# Substitutions in a minibinder against a JAB domain-containing protein

The starting design is an 88-residue minibinder modelled against a JAB domain-containing protein from Bacillaceae. All structures and binding effects described here are computed, and none has been measured.

Target sequence: MNFNINPLGVIKISDNVLSKFQQYYQTEKGDSEAGGVLMGRFIRFSHDVVVDHITTPMNRDIRKRCFFKKNRDDHQKVIQAIWEESKGTCNYLGEWHTHPERHPTPSGHDIKEWKRVLRNTKCDSNELFFVIVGTESIGVWVGFRTNLELQKLTRS

Starting binder sequence: VFVQHFNALYALKEDLKEALKGVKDKEEAKKKVEFVVKIFLERYHLPWFSKDELSEEIEKIVEEVVKELGLEEYKEELKELVKKLVRQ

A model of the two together, with the target as the first chain:
């Protein structure tokens, strides 16, 4: 599944990642919010990005119907392990979470959290990606660390 | 928040080496350097460098790569191109 990054790039969500998102759809009344981190590759000689891996809810995460808080240390260990296993090619790309609505839009809390992540994350990347998984569609946003701006990406 | 650093300048050097392999003339070299450096400047946020410091680091990498590939005759023009790209 591909989304356009203005002006020249594409972010691809790999099929294995899409299959994992599907396991966490909030389709039932009691389903808790899920989330994790996005990891993947910057493609050489292009503006393209591929999401190869995600983390998923872990035992020490906090999950409610409309709230998900990652245990930082547990997800950080996975980020480090995958980066080492890939010999530095699979990087932290941003974060994902679920919404119970069909076509997700970010809340005011989501926007504030995304800007906090853009401001405070310790990485070389200028762009970070944020994914909201609805029950019928996926929304993808890019955030820029240089100016804290967010843009919704169009599916291609 | 999470922590991950990778060596953005090392990645730039490897990309420039690959892009400049087999380059036949100055105009091809300039197009390749512009393409690779523009992507680098958009992809990475390195706030611990001033613009002048970042330009100097990229210029050093270009100098090393052209020397390694036998393209030293293009060195000064490529370094001037880098200065312009970083200041934009």
């Amino acid at each position: 599944m591909n989304f356009n990054i203005n002006p020249l790039g594409v972010i691809k969500i790999s099929d294995n990642v899409l299959s994992k998102f599907q396991q966490y759809y909030q389709t039932e009344k009691g389903d808790s919010e899920a989330g994790g981190v996005l990891m993947g590759r910057f493609i050489r000689f292009s503006h393209d990005v591929v999401v190869d891996h995600i983390t998923t809810p872990m035992n020490r995460d906090i999950r409610k119907r409309c709230f998900f808080k990652k245990n930082r240390d547990d997800h950080q260990k996975v980020i480090q392990a995958i980066w080492e296993e890939s010999k530095g090619t699979c990087n932290y790309l941003g974060e994902w979470h679920t919404h119970p609505e069909r076509h997700p839009t970010p809340s005011g809390h989501d926007i504030k959290e995304w800007k906090r992540v853009l401001r405070n994350t310790k990485c070389d990347s200028n762009e970070l990606f944020f994914v909201i998984v609805g029950t019928e569609s996926i929304g993808v946003w890019v955030g820029f660390r240089t100016n804290l701006e967010l843009q919704k990406l169009t599916r291609s | 928040v999470f922590v991950q650093h990778f060596n953005a300048l090392y990645a730039l050097k490897e990309d420039l080496k690959e892009a400049l392999k087999g380059v036949k003339d100055k105009e091809e070299a300039k197009k390749k350097v512009e393409f690779v450096v523009k992507i680098f400047l958009e992809r990475y946020h390195l706030p611990w460098f001033s613009k002048d410091e970042l330009s100097e680091e990229i210029e050093k990498i270009v100098e090393e790569v052209v020397k390694e590939l036998g393209l030293e005759e293009y060195k000064e023009e490529l370094k001037e191109l880098v200065k312009k790209l970083v200041r934009q």

The binder meets the target in three places. Its N-terminal loop lies along target residues 120–124, with the binder's Phe2 among helix and strand residues. Its first two helices gather around the target's Arg44 and Phe45. The end of helix 2 and the following loop rest against the target's Asp124 and Asn126. Each round applies substitutions to the best design so far.

## Round 1: R43L

The binder's Arg43, at the end of helix 2, touches the target's Phe42, hydrogen-bonds to the backbone of Ile43 and Ser46, and pairs backbone to backbone with Asn126. The R43L variant looks, in prediction, like a far worse binder than the starting design. It yields no reliable complex, perhaps because leucine cannot replace the hydrogen bonds of arginine's side chain.

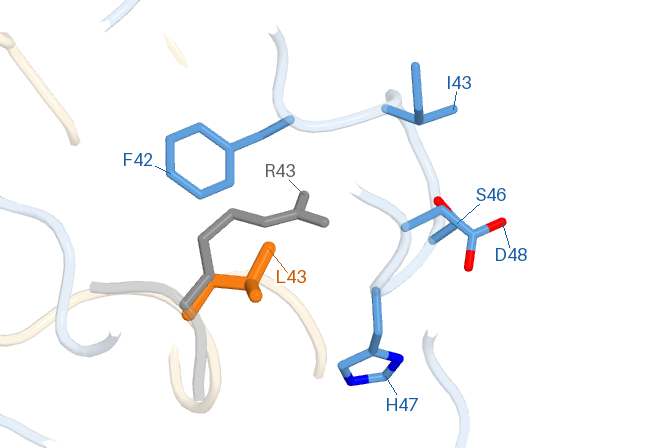
R43L near the target's Phe42, Ile43 and Ser46, with the old side chain in gray, the new one in orange and target residues in blue. These views use one predicted model apiece and draw its polar contacts as dashes; the text follows the consensus of the predictions, so the two can differ.

## Round 2: A8V and L46Q

The binder's Ala8, in helix 1, and Leu46, in the loop after helix 2, both rest against the target's Asp124. Introduced together, A8V and L46Q are predicted to loosen binding. Val8 keeps its contact, but Gln46 only grazes Asp124, and the binder's Phe6 leaves the target's Asn91. Either the branched valine or the polar glutamine could be responsible.

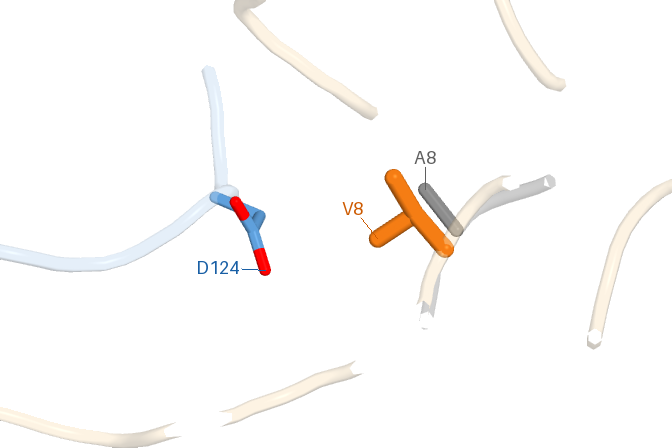
A8V beside the target's Asp124.

## Round 3: D15Y and E42D

The binder's Asp15, in helix 1, forms a salt bridge with the target's Arg44. Glu42, in helix 2, hydrogen-bonds to the target's His47 and, through its backbone, to Asn126. The double variant is expected to bind far less avidly than the best design so far. No dependable binding mode emerges. Tyrosine adds bulk and aspartate shortens reach, but their effects cannot be separated.

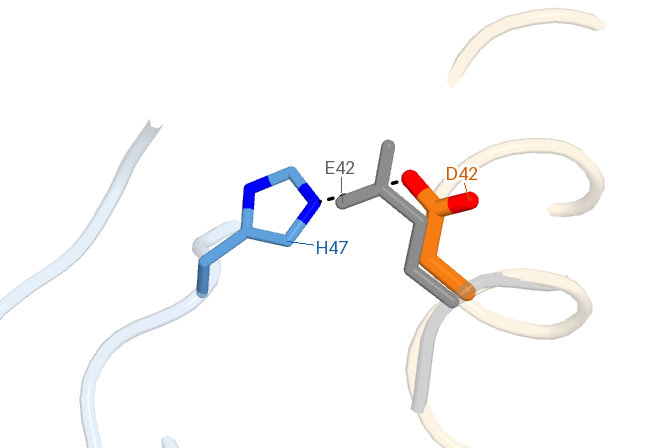
E42D beside the target's His47.

## Round 4: V1Q

The binder's Val1 touches the target's Asn120 and Thr121, and its backbone hydrogen-bonds to Arg72. Against the best design so far, V1Q is computed to be about equivalent, and it is not retained. Gln1 loses Thr121 but keeps the other contacts, while the binder's Glu14 gains a backbone hydrogen bond to the target's Arg44. The first side chain probably matters little.

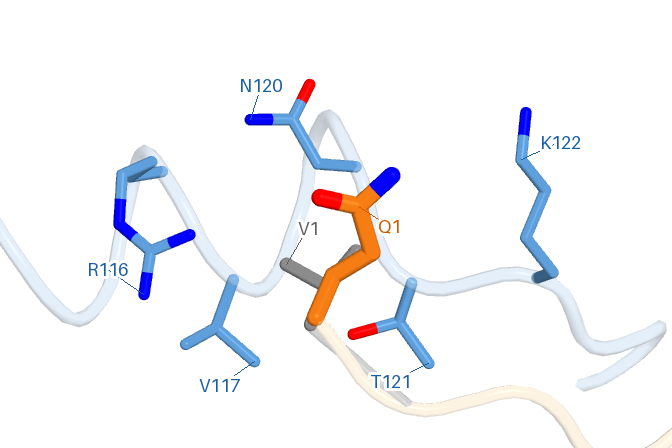
V1Q near the target's Asn120, Thr121 and Lys122.

## Round 5: F2E and R43M

The binder's Phe2 fills a pocket lined by the target's Val37, Lys70, Arg72, His75, Gln76, Ile79 and Tyr92, and pairs its backbone with Lys122. Arg43 holds the target's loop around Ser46. From the modelling, it seems that the F2E/R43M variant binds much less strongly. It cannot be placed with confidence. Burying a charge in a partly hydrophobic pocket could explain this, but so could losing Arg43, as round 1 suggests.

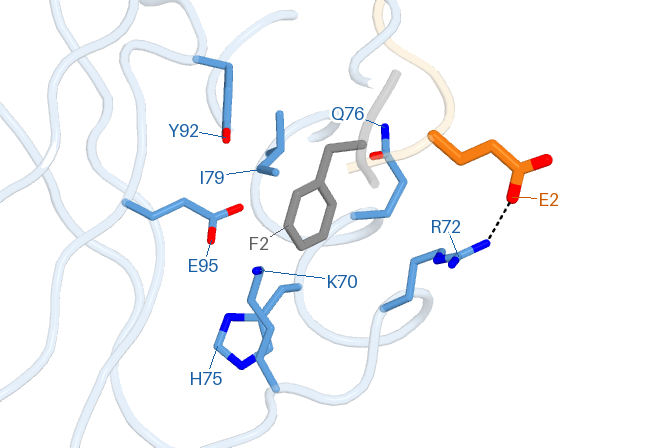
F2E among the target's Lys70, Arg72, His75, Gln76, Ile79 and Tyr92.

## Round 6: H45L

The binder's His45 pairs its backbone with the target's Asp124 and lies against Asn126, Arg145 and Thr146. The H45L variant is modelled as a worse binder than the best design so far. Leu45 keeps all these partners, and new contacts even appear elsewhere, so the contacts do not explain the decline. This polar patch may prefer a flat ring with a polar edge.

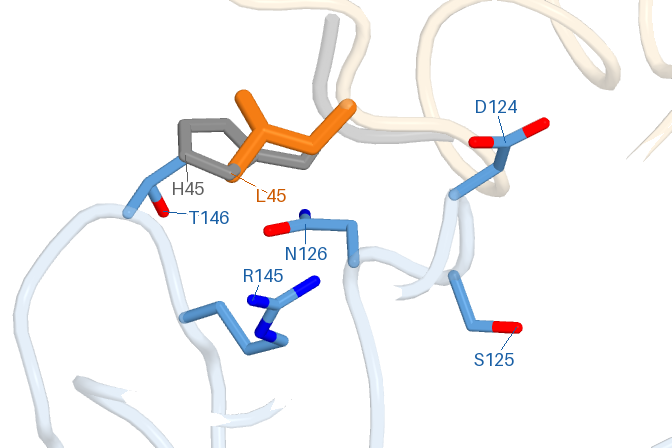
H45L near the target's Asp124, Asn126, Arg145 and Thr146.

## Round 7: F6L and D15N

The binder's Phe6, in the N-terminal loop, touches the target's Asn91 and Asp124, while Asp15 pairs with Arg44. Together, F6L and D15N loosen predicted binding. Leu6 touches only Asp124, and Asn15 trades the salt bridge for a hydrogen bond. The loop gains contacts with the target's Trp83, Gly88 and Cys123, but the binder's Ile39 loses His47. The smaller side chain or the lost charge might be the cause. The starting design remains the best so far.

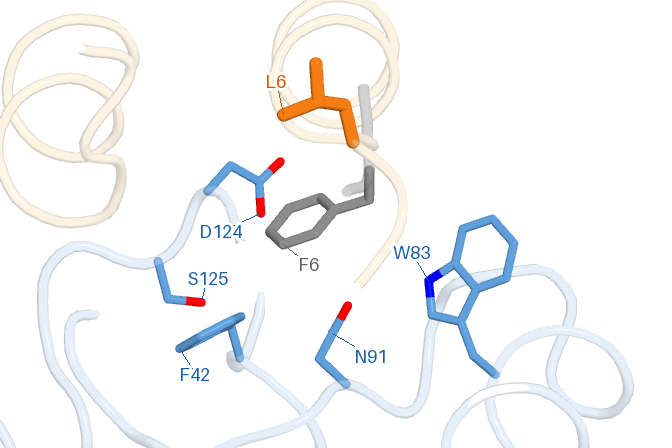
F6L near the target's Trp83, Asn91 and Asp124.

## Round 8: E18R and F35I

The binder's Glu18, in helix 1, and Phe35, in helix 2, both lie against the target's Phe45. The E18R/F35I variant is expected to bind much less avidly than the best design so far. Its position on the target is unresolved. Arg18 would bring positive charge near the target's Arg44, and Ile35 removes an aromatic partner of Phe45, so either could do harm.

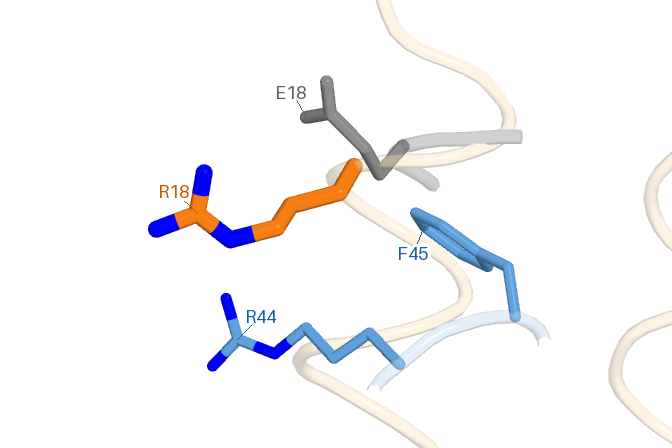
E18R beside the target's Arg44 and Phe45.

## Round 9: H5P and D15N

The binder's His5 only brushes the target's Trp83 and Lys122, and Asp15 makes the salt bridge to Arg44. Compared with the best design so far, predicted binding with H5P and D15N is far stronger, and both are carried forward.

Pro5 settles against Trp83, and Asn15 both touches and hydrogen-bonds to Arg44. The binder's Gln4 and Asn7 gain hydrogen bonds to the target's Asn91 and Gly88 backbone, respectively. Phe6 shifts from Asn91 to Cys123, and Arg43 and Leu46 each lose a contact. Since D15N also appeared in the weaker variant of round 7, proline is the likelier source of the gain, perhaps by stiffening the loop against the tryptophan ring.

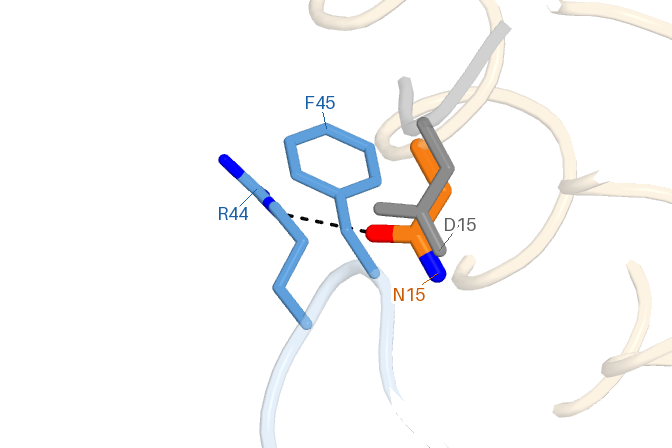
D15N beside the target's Arg44 and Phe45.

## Round 10: V1A and H45Y

The binder's Val1 contacts the target's Arg72, Asn120 and Thr121, while His45 contacts Asp124, Asn126, Arg145 and Thr146. It seems from the prediction that the V1A/H45Y variant binds more strongly, and it becomes the best design so far. Ala1 gives up Thr121, and Tyr45 keeps histidine's partners. The contacts offer no explanation, though tyrosine would fit the ring preference suggested by round 6. Neither substitution is tested alone.

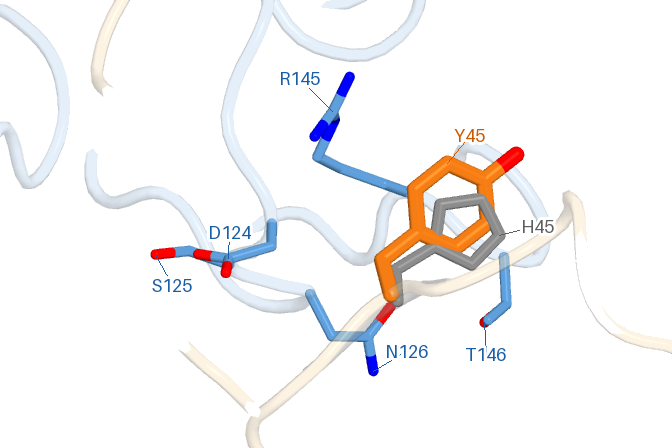
H45Y near the target's Asp124, Asn126, Arg145 and Thr146.

## Round 11: F6P

The binder's Phe6 now lies against the target's Cys123 and Asp124. The F6P variant looks like a worse binder in the model and is set aside. Pro6 retains only Asp124. Proline covers less surface, and a second consecutive proline may restrict the loop unfavorably.

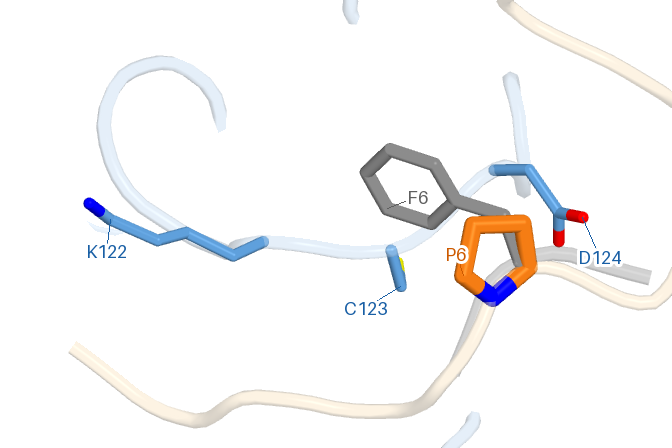
F6P near the target's Lys122, Cys123 and Asp124.

## Round 12: P5H

The binder's Pro5 rests on the target's Trp83, and P5H restores the original residue. Engineered into the best design so far, it is predicted to loosen binding greatly. His5 still touches Trp83 and adds a hydrogen bond to the target's Gln80, while the binder's Glu18 loses contact with Arg44. This reversal isolates the value of Pro5, which is kept. Its benefit probably lies in backbone shape, since an extra hydrogen bond does not compensate.

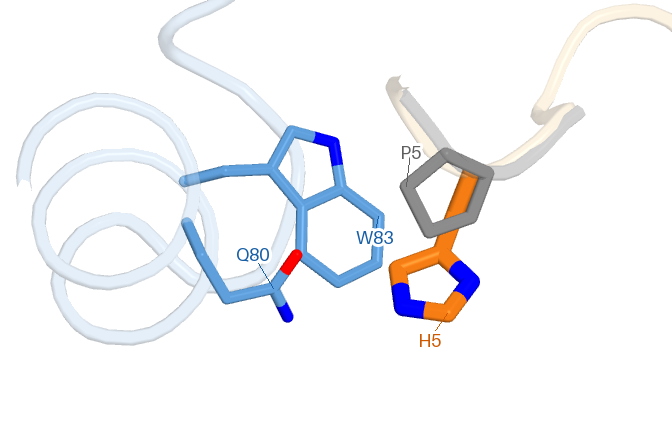
P5H beside the target's Gln80 and Trp83.

## Round 13: Y44P

The binder's Tyr44, just after helix 2, touches the target's Asp124. The Y44P variant is expected to bind far less avidly than the best design so far. No trustworthy complex results. Proline removes the aromatic ring and may distort the backbone between positions 43 and 45, both of which hydrogen-bond to the target's main chain.

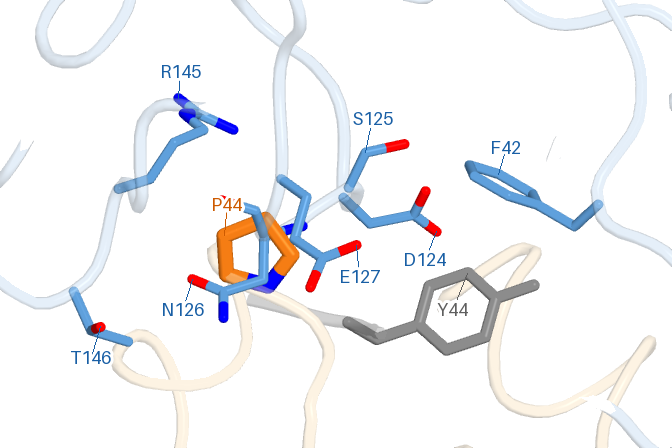
Y44P, laid onto the earlier design's pose, near the target's Phe42, Asp124 and Asn126.

## Round 14: F6E and N7R

The binder's Phe6 touches the target's Cys123 and Asp124. Asn7 touches Trp83, hydrogen-bonds to the Gly88 backbone, and bonds through its own backbone to Asp124. Set against the best design so far, F6E with N7R gives about equal computed binding and is not adopted. Glu6 loses Cys123, whereas Arg7 adds a hydrogen bond to the target's Lys87 backbone. The binder's Arg43 also gains bonds to the target's backbone at Ile43 and Asp48. Gains and losses may cancel.

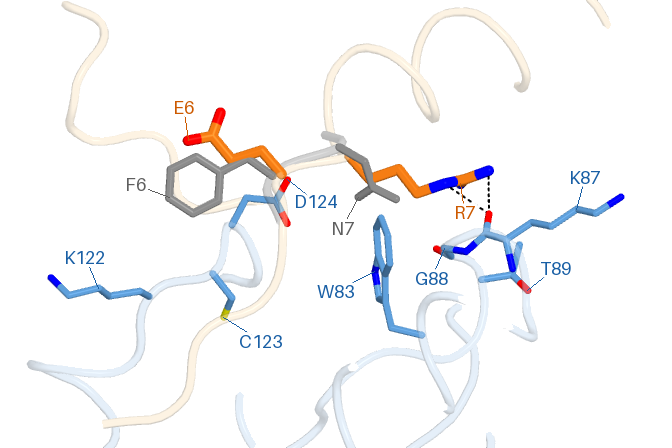
N7R and F6E near the target's Trp83, Lys87, Gly88, Cys123 and Asp124.

## Round 15: E42H

The binder's Glu42 hydrogen-bonds to the target's His47 and, through its backbone, to Asn126. The E42H variant seems, by prediction, to bind more strongly than the best design so far, and it is retained. His42 lies against His47, keeps the Asn126 bond and adds a hydrogen bond to the target's Glu127. Replacing an acid with a hydrogen-bond donor near Glu127 plausibly explains the gain.

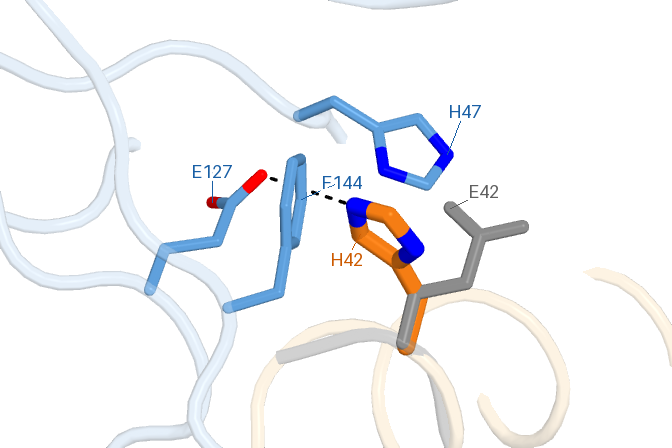
E42H near the target's His47, Glu127 and Phe144.

## The resulting design

The best design overall carries V1A, H5P, D15N, E42H and H45Y. Its interface is modelled with confidence, and its predicted binding is far stronger than that of the starting design.

Final binder sequence: AFVQPFNALYALKENLKEALKGVKDKEEAKKKVEFVVKIFLHRYYLPWFSKDELSEEIEKIVEEVVKELGLEEYKEELKELVKKLVRQ

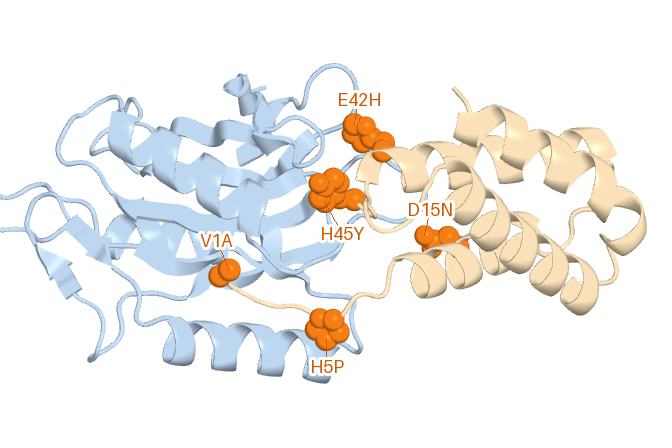
The final complex, with the target in pale blue, the binder in pale orange and side chains that differ from the start as orange spheres.

## What the target wants from a binder

In the binder's N-terminal loop, the predictions favor proline at position 5, against the target's Trp83. Phe2 fills the pocket around the target's Ile79 and Tyr92, although it is never varied alone. Position 1 tolerates different side chains. Phenylalanine is preferable to proline at position 6, where glutamate is tolerated in the company of Arg7.

Along the helices, the favored designs keep Glu18, Ala19, Phe35, Val36 and Ile39 around the target's Phe45. Position 15 can meet the target's Arg44 with a small polar side chain, without needing a charge.

Around the end of helix 2, the predictions favor histidine at 42 near the target's Glu127, arginine at 43 to reach the target's backbone, and tyrosine at 44. A polar aromatic residue appears to suit position 45. They disfavor leucine at 43 or 45 and proline at 44, and they counsel caution with paired changes that disturb the Phe2 pocket or the residues surrounding the target's Arg44 and Phe45.